# Fitting a nanobody to a GTP-binding protein

The surface this nanobody covers, on a GTP-binding protein from Gammaproteobacteria, spans two helices, a loop and the edge of a sheet.

Target: MSELAKKICLIGDFGVGKTSLVRRCVSNIFSDDYITTVGVKIETKIINLDHENSLKLIIWDIAGTDNLDNLKMSYLQGASGYILVADGTRRNTLTSALALKQEVDLRLNTPPYQLLLNKADLLADWELEEDDYLMLKEKGIHFRKSSALTGFAVEEAFEKLARVL

Starting nanobody: QVQLVETGGGLVQPGGSLKLSCAASGSSISSYDMGWYRQAPGKQRELVATMFVNGKTYSEDSVKGRFTISRDNAKNTVYLQMNSLKPEDTAVYYCNAIPRKYADVEYWGQGTQVTVSS

Here is the predicted structure of the unmutated complex.
């Protein structure tokens, strides 16, 4: 019987910690030779849905990209969902993340997603305030605070996304 | 699994038009994100156009307005209408399919040559 394998894209502005989140999530997973012609780094993670069923997440970590403009549509082909990352210590990366969300939702018809407000371990540098959270709530955008350094909420985000793919 | 066969390539003058076909067998194209890619000599394969499972389409900037992807589910075939062709469009054109439920597998056709020259 074939194992389900669903693709997700990890997207966000520079410096928000995308690669660290993937490495934290897949630290005990071997790398596969699933290589694209554009050199995107691809990782796999097995999510156990129940005793008898699992899902292989195919995680496309798009390194070195500025945003989801025209040259990135091949990255979205086959994607069932995405993880959107902002840096909670830099409010402008949330603004950038929301612009990227709009582009992905337009092209993939609003697929399942998770928004991570990363670097929650940097409490003194945290810039996001209640007004930011209210704005997200009013837009119907669910989010989680996360830290790739401590592992806070990283696994939960991938699992929650996997269960709705 | 799906098998893909591209047809419709050929030699055409600049400014001309061609319509490529990607006939699929073994599975319905409605279950796949379909794509057209091209590869010119000495260059990497690049995306040209995509049709997602939900029917939405996308074309890269270099061909936007000139190339249109479409499908005919009854014929299990995806098309690439290429208008206002330029010498830069000369390449082997490939069709591919990615199943959303088994996205670690990509299916590719063998390609069809498009040559744009005087």
């Amino acid at each position: 019987m074939s194992e389900l394998a669903k693709k997700i894209c990890l997207i966000g502005d520079f410096g928000v910690g995308k690669t660290s989140l993937v490495r934290r999530c897949v630290s005990n997973i071997f790398s596969d030779d699933y290589i694209t012609t554009v050199g995107v780094k691809i990782e796999t993670k097995i999510i156990n849905l129940d005793h008898e069923n699992s899902l292989k997440l195919i995680i496309w970590d798009i390194a070195g990209t500025d945003n989801l403009d025209n040259l990135k549509m091949s990255y979205l082909q086959g994607a069932s969902g995405y993880i959107l990352v902002a840096d909670g210590t830099r409010r402008n990366t949330l603004t950038s993340a929301l612009a990227l969300k709009q582009e992905v939702d337009l092209r993939l018809n609003t697929p399942p997603y998770q928004l991570l407000l990363n670097k929650a371990d940097l409490l003194a540098d945290w810039e996001l305030e209640e007004d930011d959270y209210l704005m997200l709530k009013e837009k119907g955008i669910h989010f989680r605070k996360s830290s790739a350094l401590t592992g806070f909420a990283v696994e939960e985000a991938f699992e929650k996304l996997a269960r709705v793919l | 699994q799906v098998q893909l066969v591209e047809t419709g390539g050929g030699l055409v003058q600049p400014g001309g038009s061609l319509k490529l076909s990607c006939a699929a067998s073994g599975s319905s194209i409605s279950s796949y994100d379909m794509g057209w890619y091209r590869q010119a000599p000495g260059k990497q394969r690049e995306l040209v156009a995509t049709m997602f499972v939900n029917g939405k389409t996308y074309s890269e900037d270099s061909v936007k307005g000139r190339f249109t992807i479409s499908r005919d589910n009854a014929k299990n075939t995806v098309y690439l209408q290429m208008n206002s062709l330029k010498p830069e469009d000369t390449a082997v054109y490939y069709c591919n399919a990615i199943p959303r439920k088994y996205a670690d597998v990509e299916y590719w056709g063998q390609g069809t040559q498009v040559t744009v020259s005087s």

Numbering is sequential along each chain, not by an antibody scheme. All structures and effects come from comparing computed models, not from measurement. Each mutant is built on the baseline, the best design so far.

## Mutant 1

Problem: Is Y58→W/Y102→Q/E106→M predicted to bind more strongly?

Solution: Yes, more strongly, so it becomes the baseline. In CDR2, W58 touches target M73 and R107, as tyrosine did. In CDR3, Q102 trades packing along target S2–L4 for a hydrogen bond to E3's backbone, keeping its main-chain bond with A5. Whereas E106 only grazed target Y34, M106 rests against both F30 and Y34, aromatics that plausibly suit a nonpolar partner.

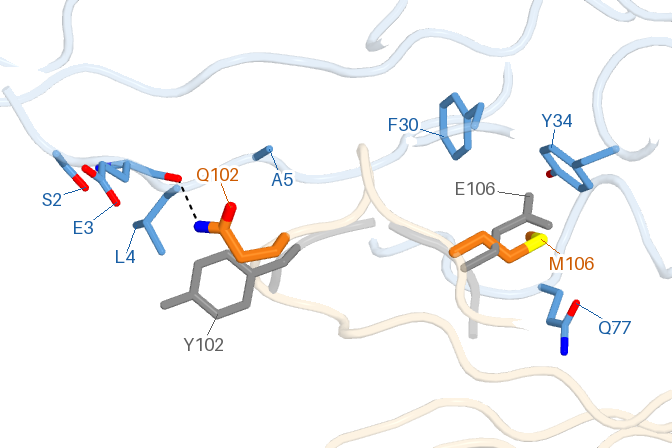
Y102→Q/E106→M near target E3, A5, F30 and Y34, with old side chains gray, new ones orange and target residues blue. Throughout, dashed lines are the polar contacts of just the one model drawn; the text goes by what most predictions agree on, which may be fewer bonds.

## Mutant 2

Problem: Is T50→L/F52→W/I98→V a tighter or looser binder in the model?

Solution: Tighter, and all three carry forward. In CDR2, L50 gives up threonine's hydrogen bond to target Q77 to lie against M73 and Q77. W52 keeps phenylalanine's contact with target L108, leaves M73, and reaches L76 and R107, also hydrogen-bonding to L76's backbone. CDR3's V98 touches target Q77 and G78 as before, and binder D33 gains a backbone bond to Q77. Better nonpolar coverage may explain the gain.

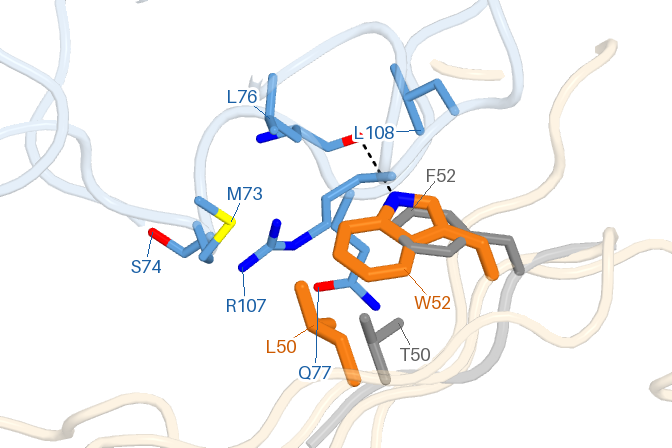
F52→W/T50→L among target M73, L76, Q77 and L108.

## Mutant 3

Problem: Is K56→S/W58→Y expected to enhance or reduce affinity?

Solution: It is expected to enhance it, giving a new baseline. The binder's K56 bonded to target L106's backbone and leaned on R107, while S56 bonds to R107's backbone. Removing a positive charge beside arginine may help. Restored Y58 still touches target M73.

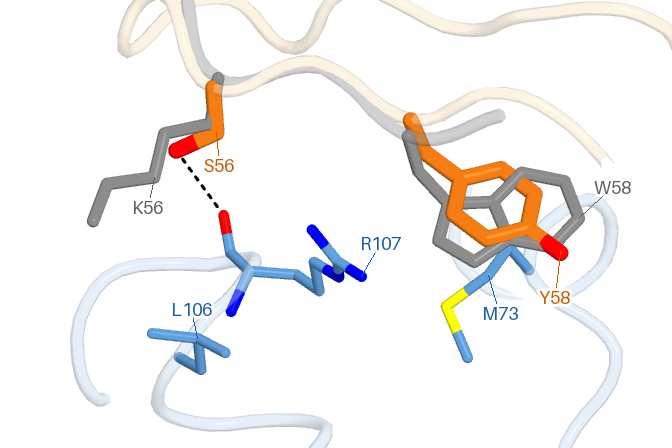
K56→S/W58→Y beside target M73, L106 and R107.

## Mutant 4

Problem: Does W52→Y/S56→T/R100→E hold the modelled target as well as before?

Solution: No, far less well, so the baseline stays. No reliable pose emerges, leaving the new contacts unknown. The replacements remove the indole that bonded to target L76, add a branch beside R107, and reverse a CDR3 charge over G78.

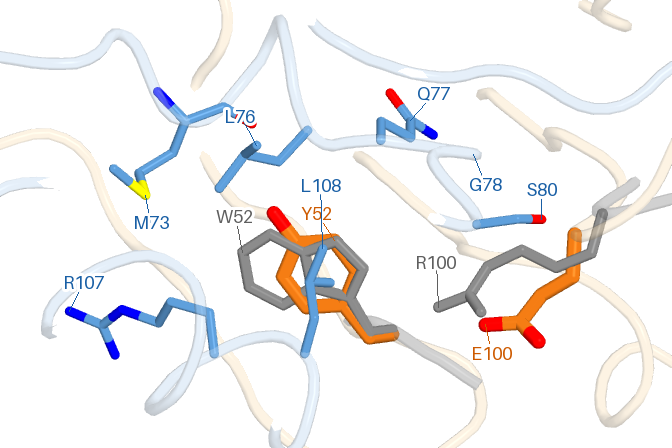
W52→Y/R100→E, overlaid on the baseline pose, near target L76, G78 and L108.

## Mutant 5

Problem: Could you tell whether D33→Y/R100→Y/Q102→N is predicted to bind more tightly or loosely?

Solution: Far more loosely, with no dependable placement. CDR1's D33 hydrogen-bonded with target Q77 and G78, a loop that two new rings might crowd. The shorter N102 may also miss target S2, glutamine's partner in this baseline.

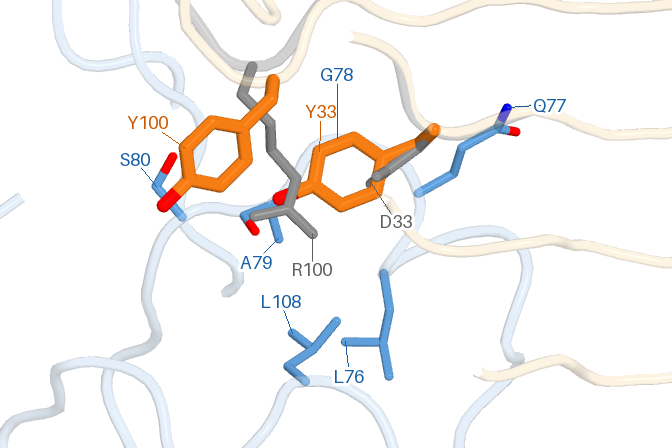
D33→Y/R100→Y, overlaid on the baseline pose, around target Q77 and G78.

## Mutant 6

Problem: Is D33→G/Y58→F/R100→H a stronger binder by prediction?

Solution: No, much weaker, and its pose is uncertain. Glycine has no side chain to bond with target G78, and histidine shortens the other residue lying there. F58 keeps a ring that could still meet target M73.

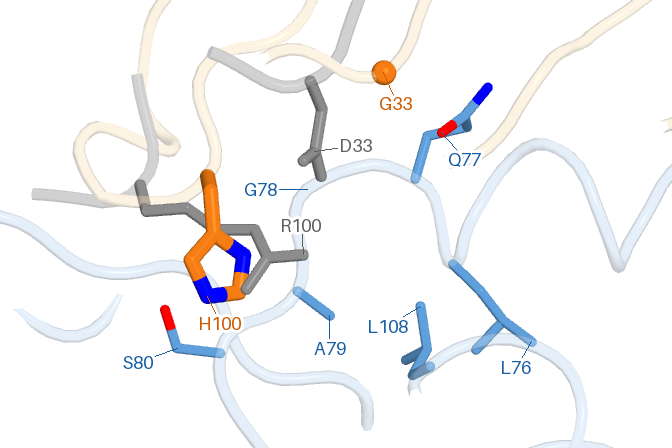
R100→H/D33→G beside target Q77, G78 and A79.

## Mutant 7

Problem: Does R100→Y/D104→V model as tighter or looser than the baseline?

Solution: Much looser. Y100 loses target G78 and finds no lasting partner. CDR3's V104 keeps target I58 but forfeits aspartate's contact with A5 and salt bridge to K56. Binder residues 101–103 all lose their main-chain bonds with target A5, while K101 meets target S80 and A103 meets G78, suggesting that the loop slips off the strand.

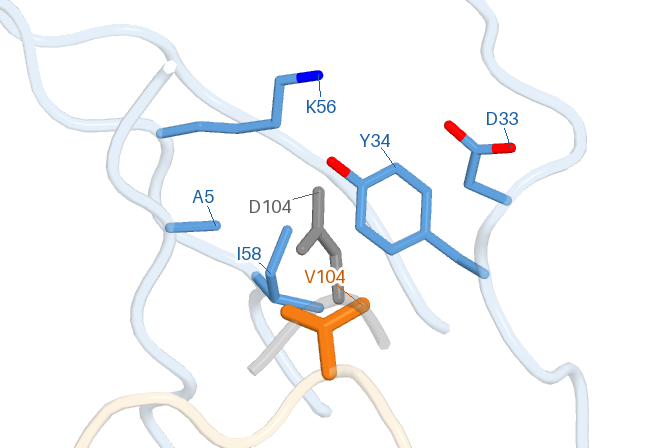
D104→V near target A5, K56 and I58.

## Mutant 8

Problem: Should Y58→L/R100→Y/Q102→N raise or lower predicted affinity?

Solution: It should lower it sharply, and the model cannot place the binder confidently. Contacts with target M73, G78 and S2 are all at stake. Y100 and N102 recur from mutant 5, this time with D33 intact, but neither is tested alone.

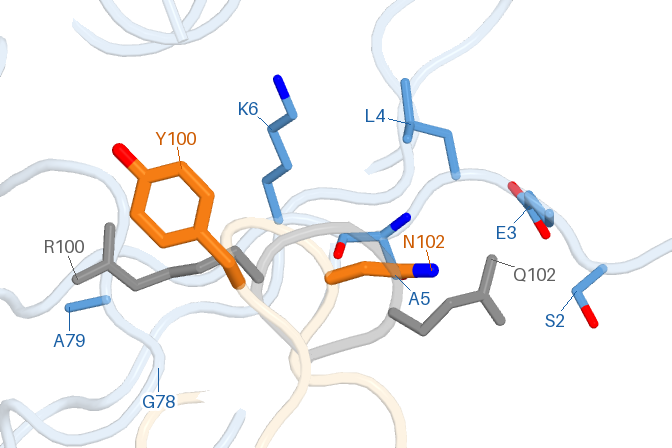
R100→Y/Q102→N, overlaid on the baseline pose, near target S2, A5 and G78.

## Mutant 9

Problem: Does D33→A/R100→K/D104→E keep its computed hold on the target?

Solution: No, it holds far less well, without a settled pose. Alanine's side chain cannot hydrogen-bond to target G78. The other replacements preserve charge but change shape, which could matter against target G78 and K56.

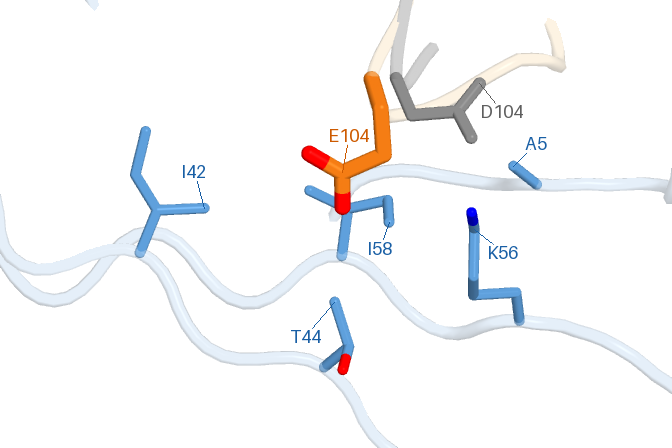
D104→E, overlaid on the baseline pose, near target A5, K56 and I58.

## Mutant 10

Problem: Would you say S56→D/Y58→L/R100→K is modelled to bind more tightly or loosely?

Solution: Far more loosely, and no trustworthy pose appears. D56 might attract target R107, but serine bonded to its backbone, where an acid could be repelled by the carbonyl. The partners of target M73 and G78 change too, obscuring the cause.

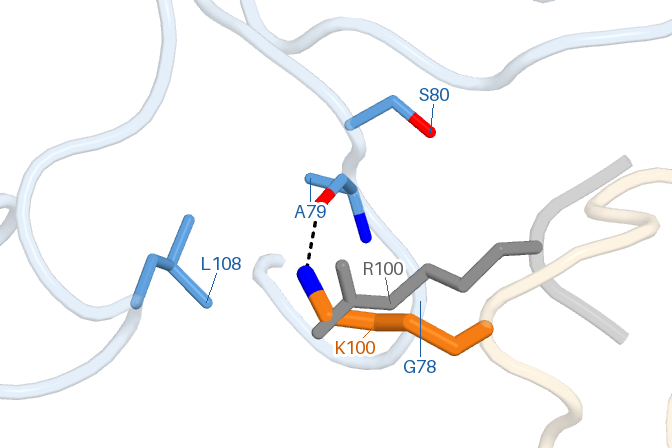
R100→K beside target G78, A79 and S80.

## Mutant 11

Problem: Is D33→Y/Y58→L/V98→I predicted to be stronger?

Solution: No, far weaker, with its placement unresolved. I98 fitted against target Q77 and G78 in the starting design, so suspicion falls more on losing D33's side-chain bond to G78 or the ring over M73.

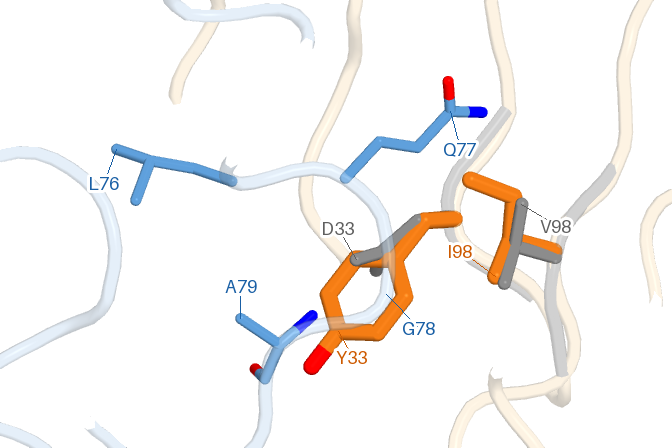
D33→Y/V98→I, overlaid on the baseline pose, at target Q77 and G78.

## Mutant 12

Problem: Is L50→D/V98→L/D104→E computed to be tighter or looser?

Solution: Much looser, lacking a convincing pose. D50 would put a charge where leucine covered target M73, a plausible penalty. L98 adds bulk at target Q77 and G78, and E104 lengthens the acid facing target K56.

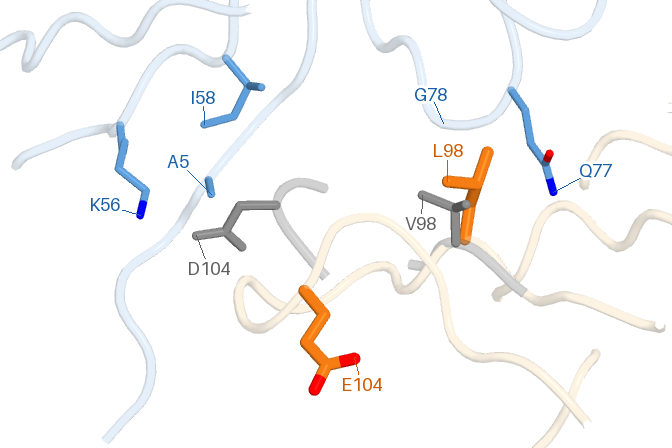
D104→E/V98→L, overlaid on the baseline pose, near target K56, Q77 and G78.

## Mutant 13

Problem: Is R100→I/D104→M expected to strengthen or weaken binding?

Solution: It is expected to weaken it greatly. I100 still touches target G78, and M104 keeps I58, but loses A5 and the salt bridge to target K56. Binder Q102 also loses its main-chain bond with A5. As in mutant 7, nonpolar contact seems a poor substitute for the charge pair, though R100 changes in both.

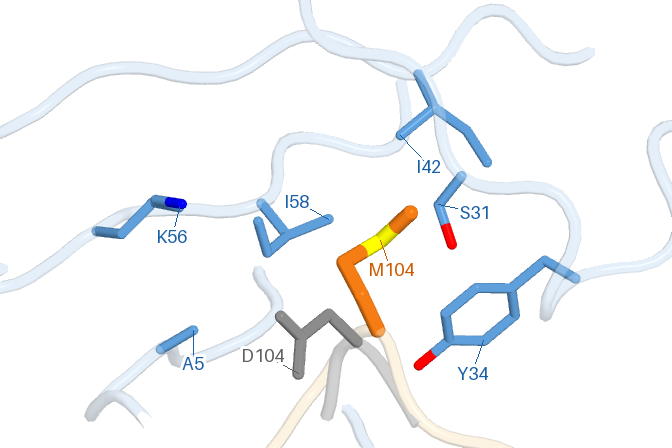
D104→M near target A5, K56 and I58.

## Mutant 14

Problem: Does D33→N/N54→V/D104→T grip as well in the prediction?

Solution: No, far less well, and no pose is credible. Valine cannot make the side-chain bond that CDR2's N54 offered target R107's backbone. N33 drops a charge beside target G78, and T104 cannot form the salt bridge to K56.

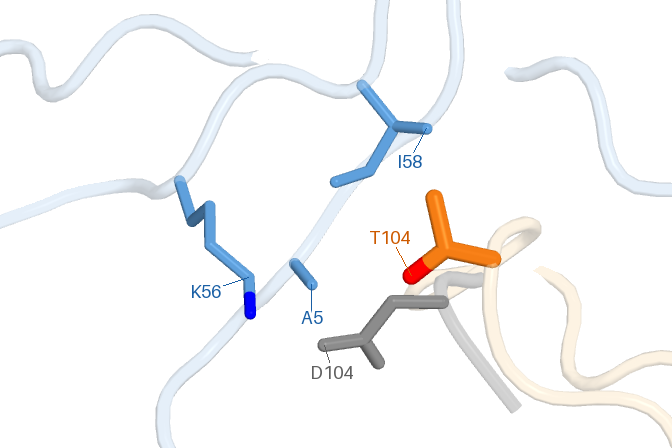
D104→T, overlaid on the baseline pose, near target A5, K56 and I58.

## Mutant 15

Problem: Can you tell whether D33→V/L50→Y should bind more tightly or loosely?

Solution: Far more loosely, the model predicts, with no firm placement. Valine removes the polar group bonding to target G78, and tyrosine may be too large for leucine's spot against M73 and Q77.

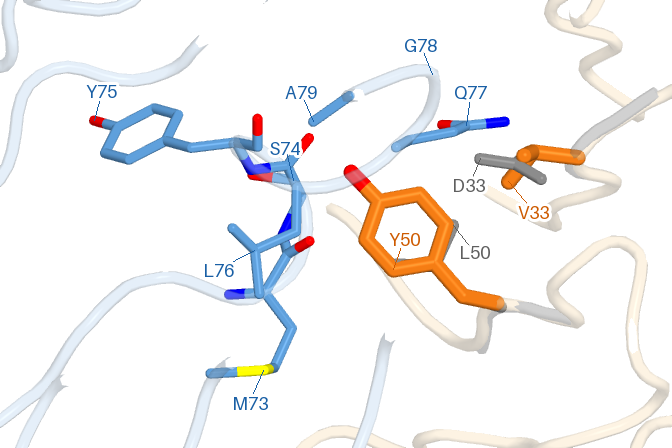
L50→Y/D33→V, overlaid on the baseline pose, around target M73, Q77 and G78.

## Mutant 16

Problem: Is L50→T/S56→K/V98→I a stronger binder as modelled?

Solution: No, much weaker, with no reliable pose. It undoes leucine's packing on target M73, serine's bond to R107 and valine's fit at Q77 and G78. Yet all three residues docked in the starting design. Contacts do not explain a drop this large, although W52 may change what its neighbours need.

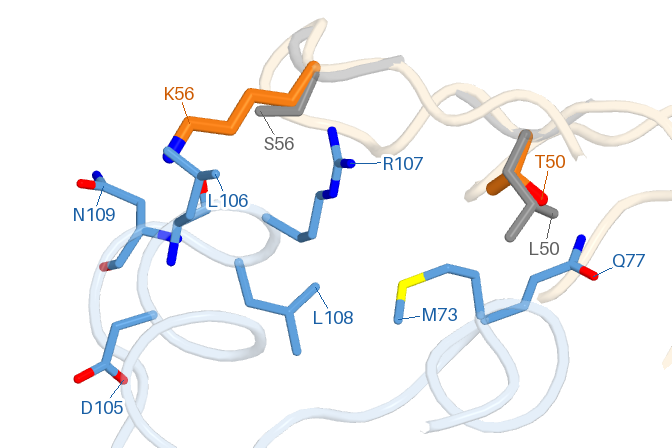
S56→K/L50→T, overlaid on the baseline pose, near target M73, Q77 and R107.

## What the target favors

Mutant 3 is the best design, carrying T50→L/F52→W/K56→S/I98→V/Y102→Q/E106→M. It is predicted to bind far better than the start, with a moderately confident interface.

Final nanobody: QVQLVETGGGLVQPGGSLKLSCAASGSSISSYDMGWYRQAPGKQRELVALMWVNGSTYSEDSVKGRFTISRDNAKNTVYLQMNSLKPEDTAVYYCNAVPRKQADVMYWGQGTQVTVSS

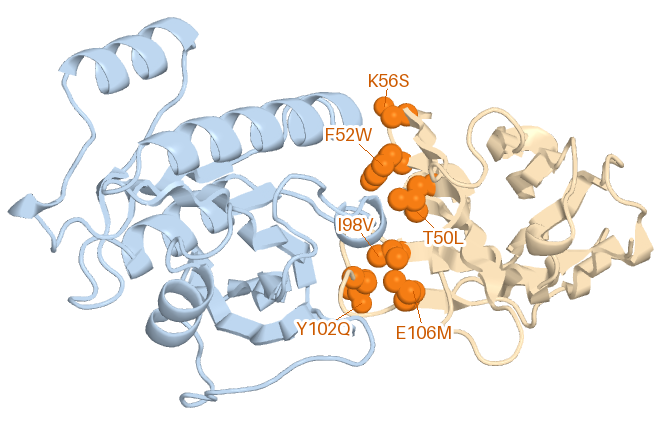
The final complex, with the target pale blue, the binder pale orange and side chains that differ from the start as orange spheres.

Because replacements came in groups, individual preferences remain inferences. At the helices, the predictions favor nonpolar coverage: binder L47, L50 and Y58 on target M73, and W52 across L76, R107 and L108. Small polar residues at binder 54 and 56 suit target R107's backbone.

At the target's Q77–G78 loop, they favor hydrogen bonds from binder D33, Y37 and N96, with compact V98 and long R100 alongside. At the sheet, they favor main-chain pairing of binder 101–103 with target A5, polar Q102 toward S2, and D104's short acid against target K56. Binder M106 makes no clear contact in the final model.

The predictions discourage charge or a large ring at binder 50, and replacing D33, R100 or D104. Every mutant that changed one of those three fared far worse, even when the charge was kept.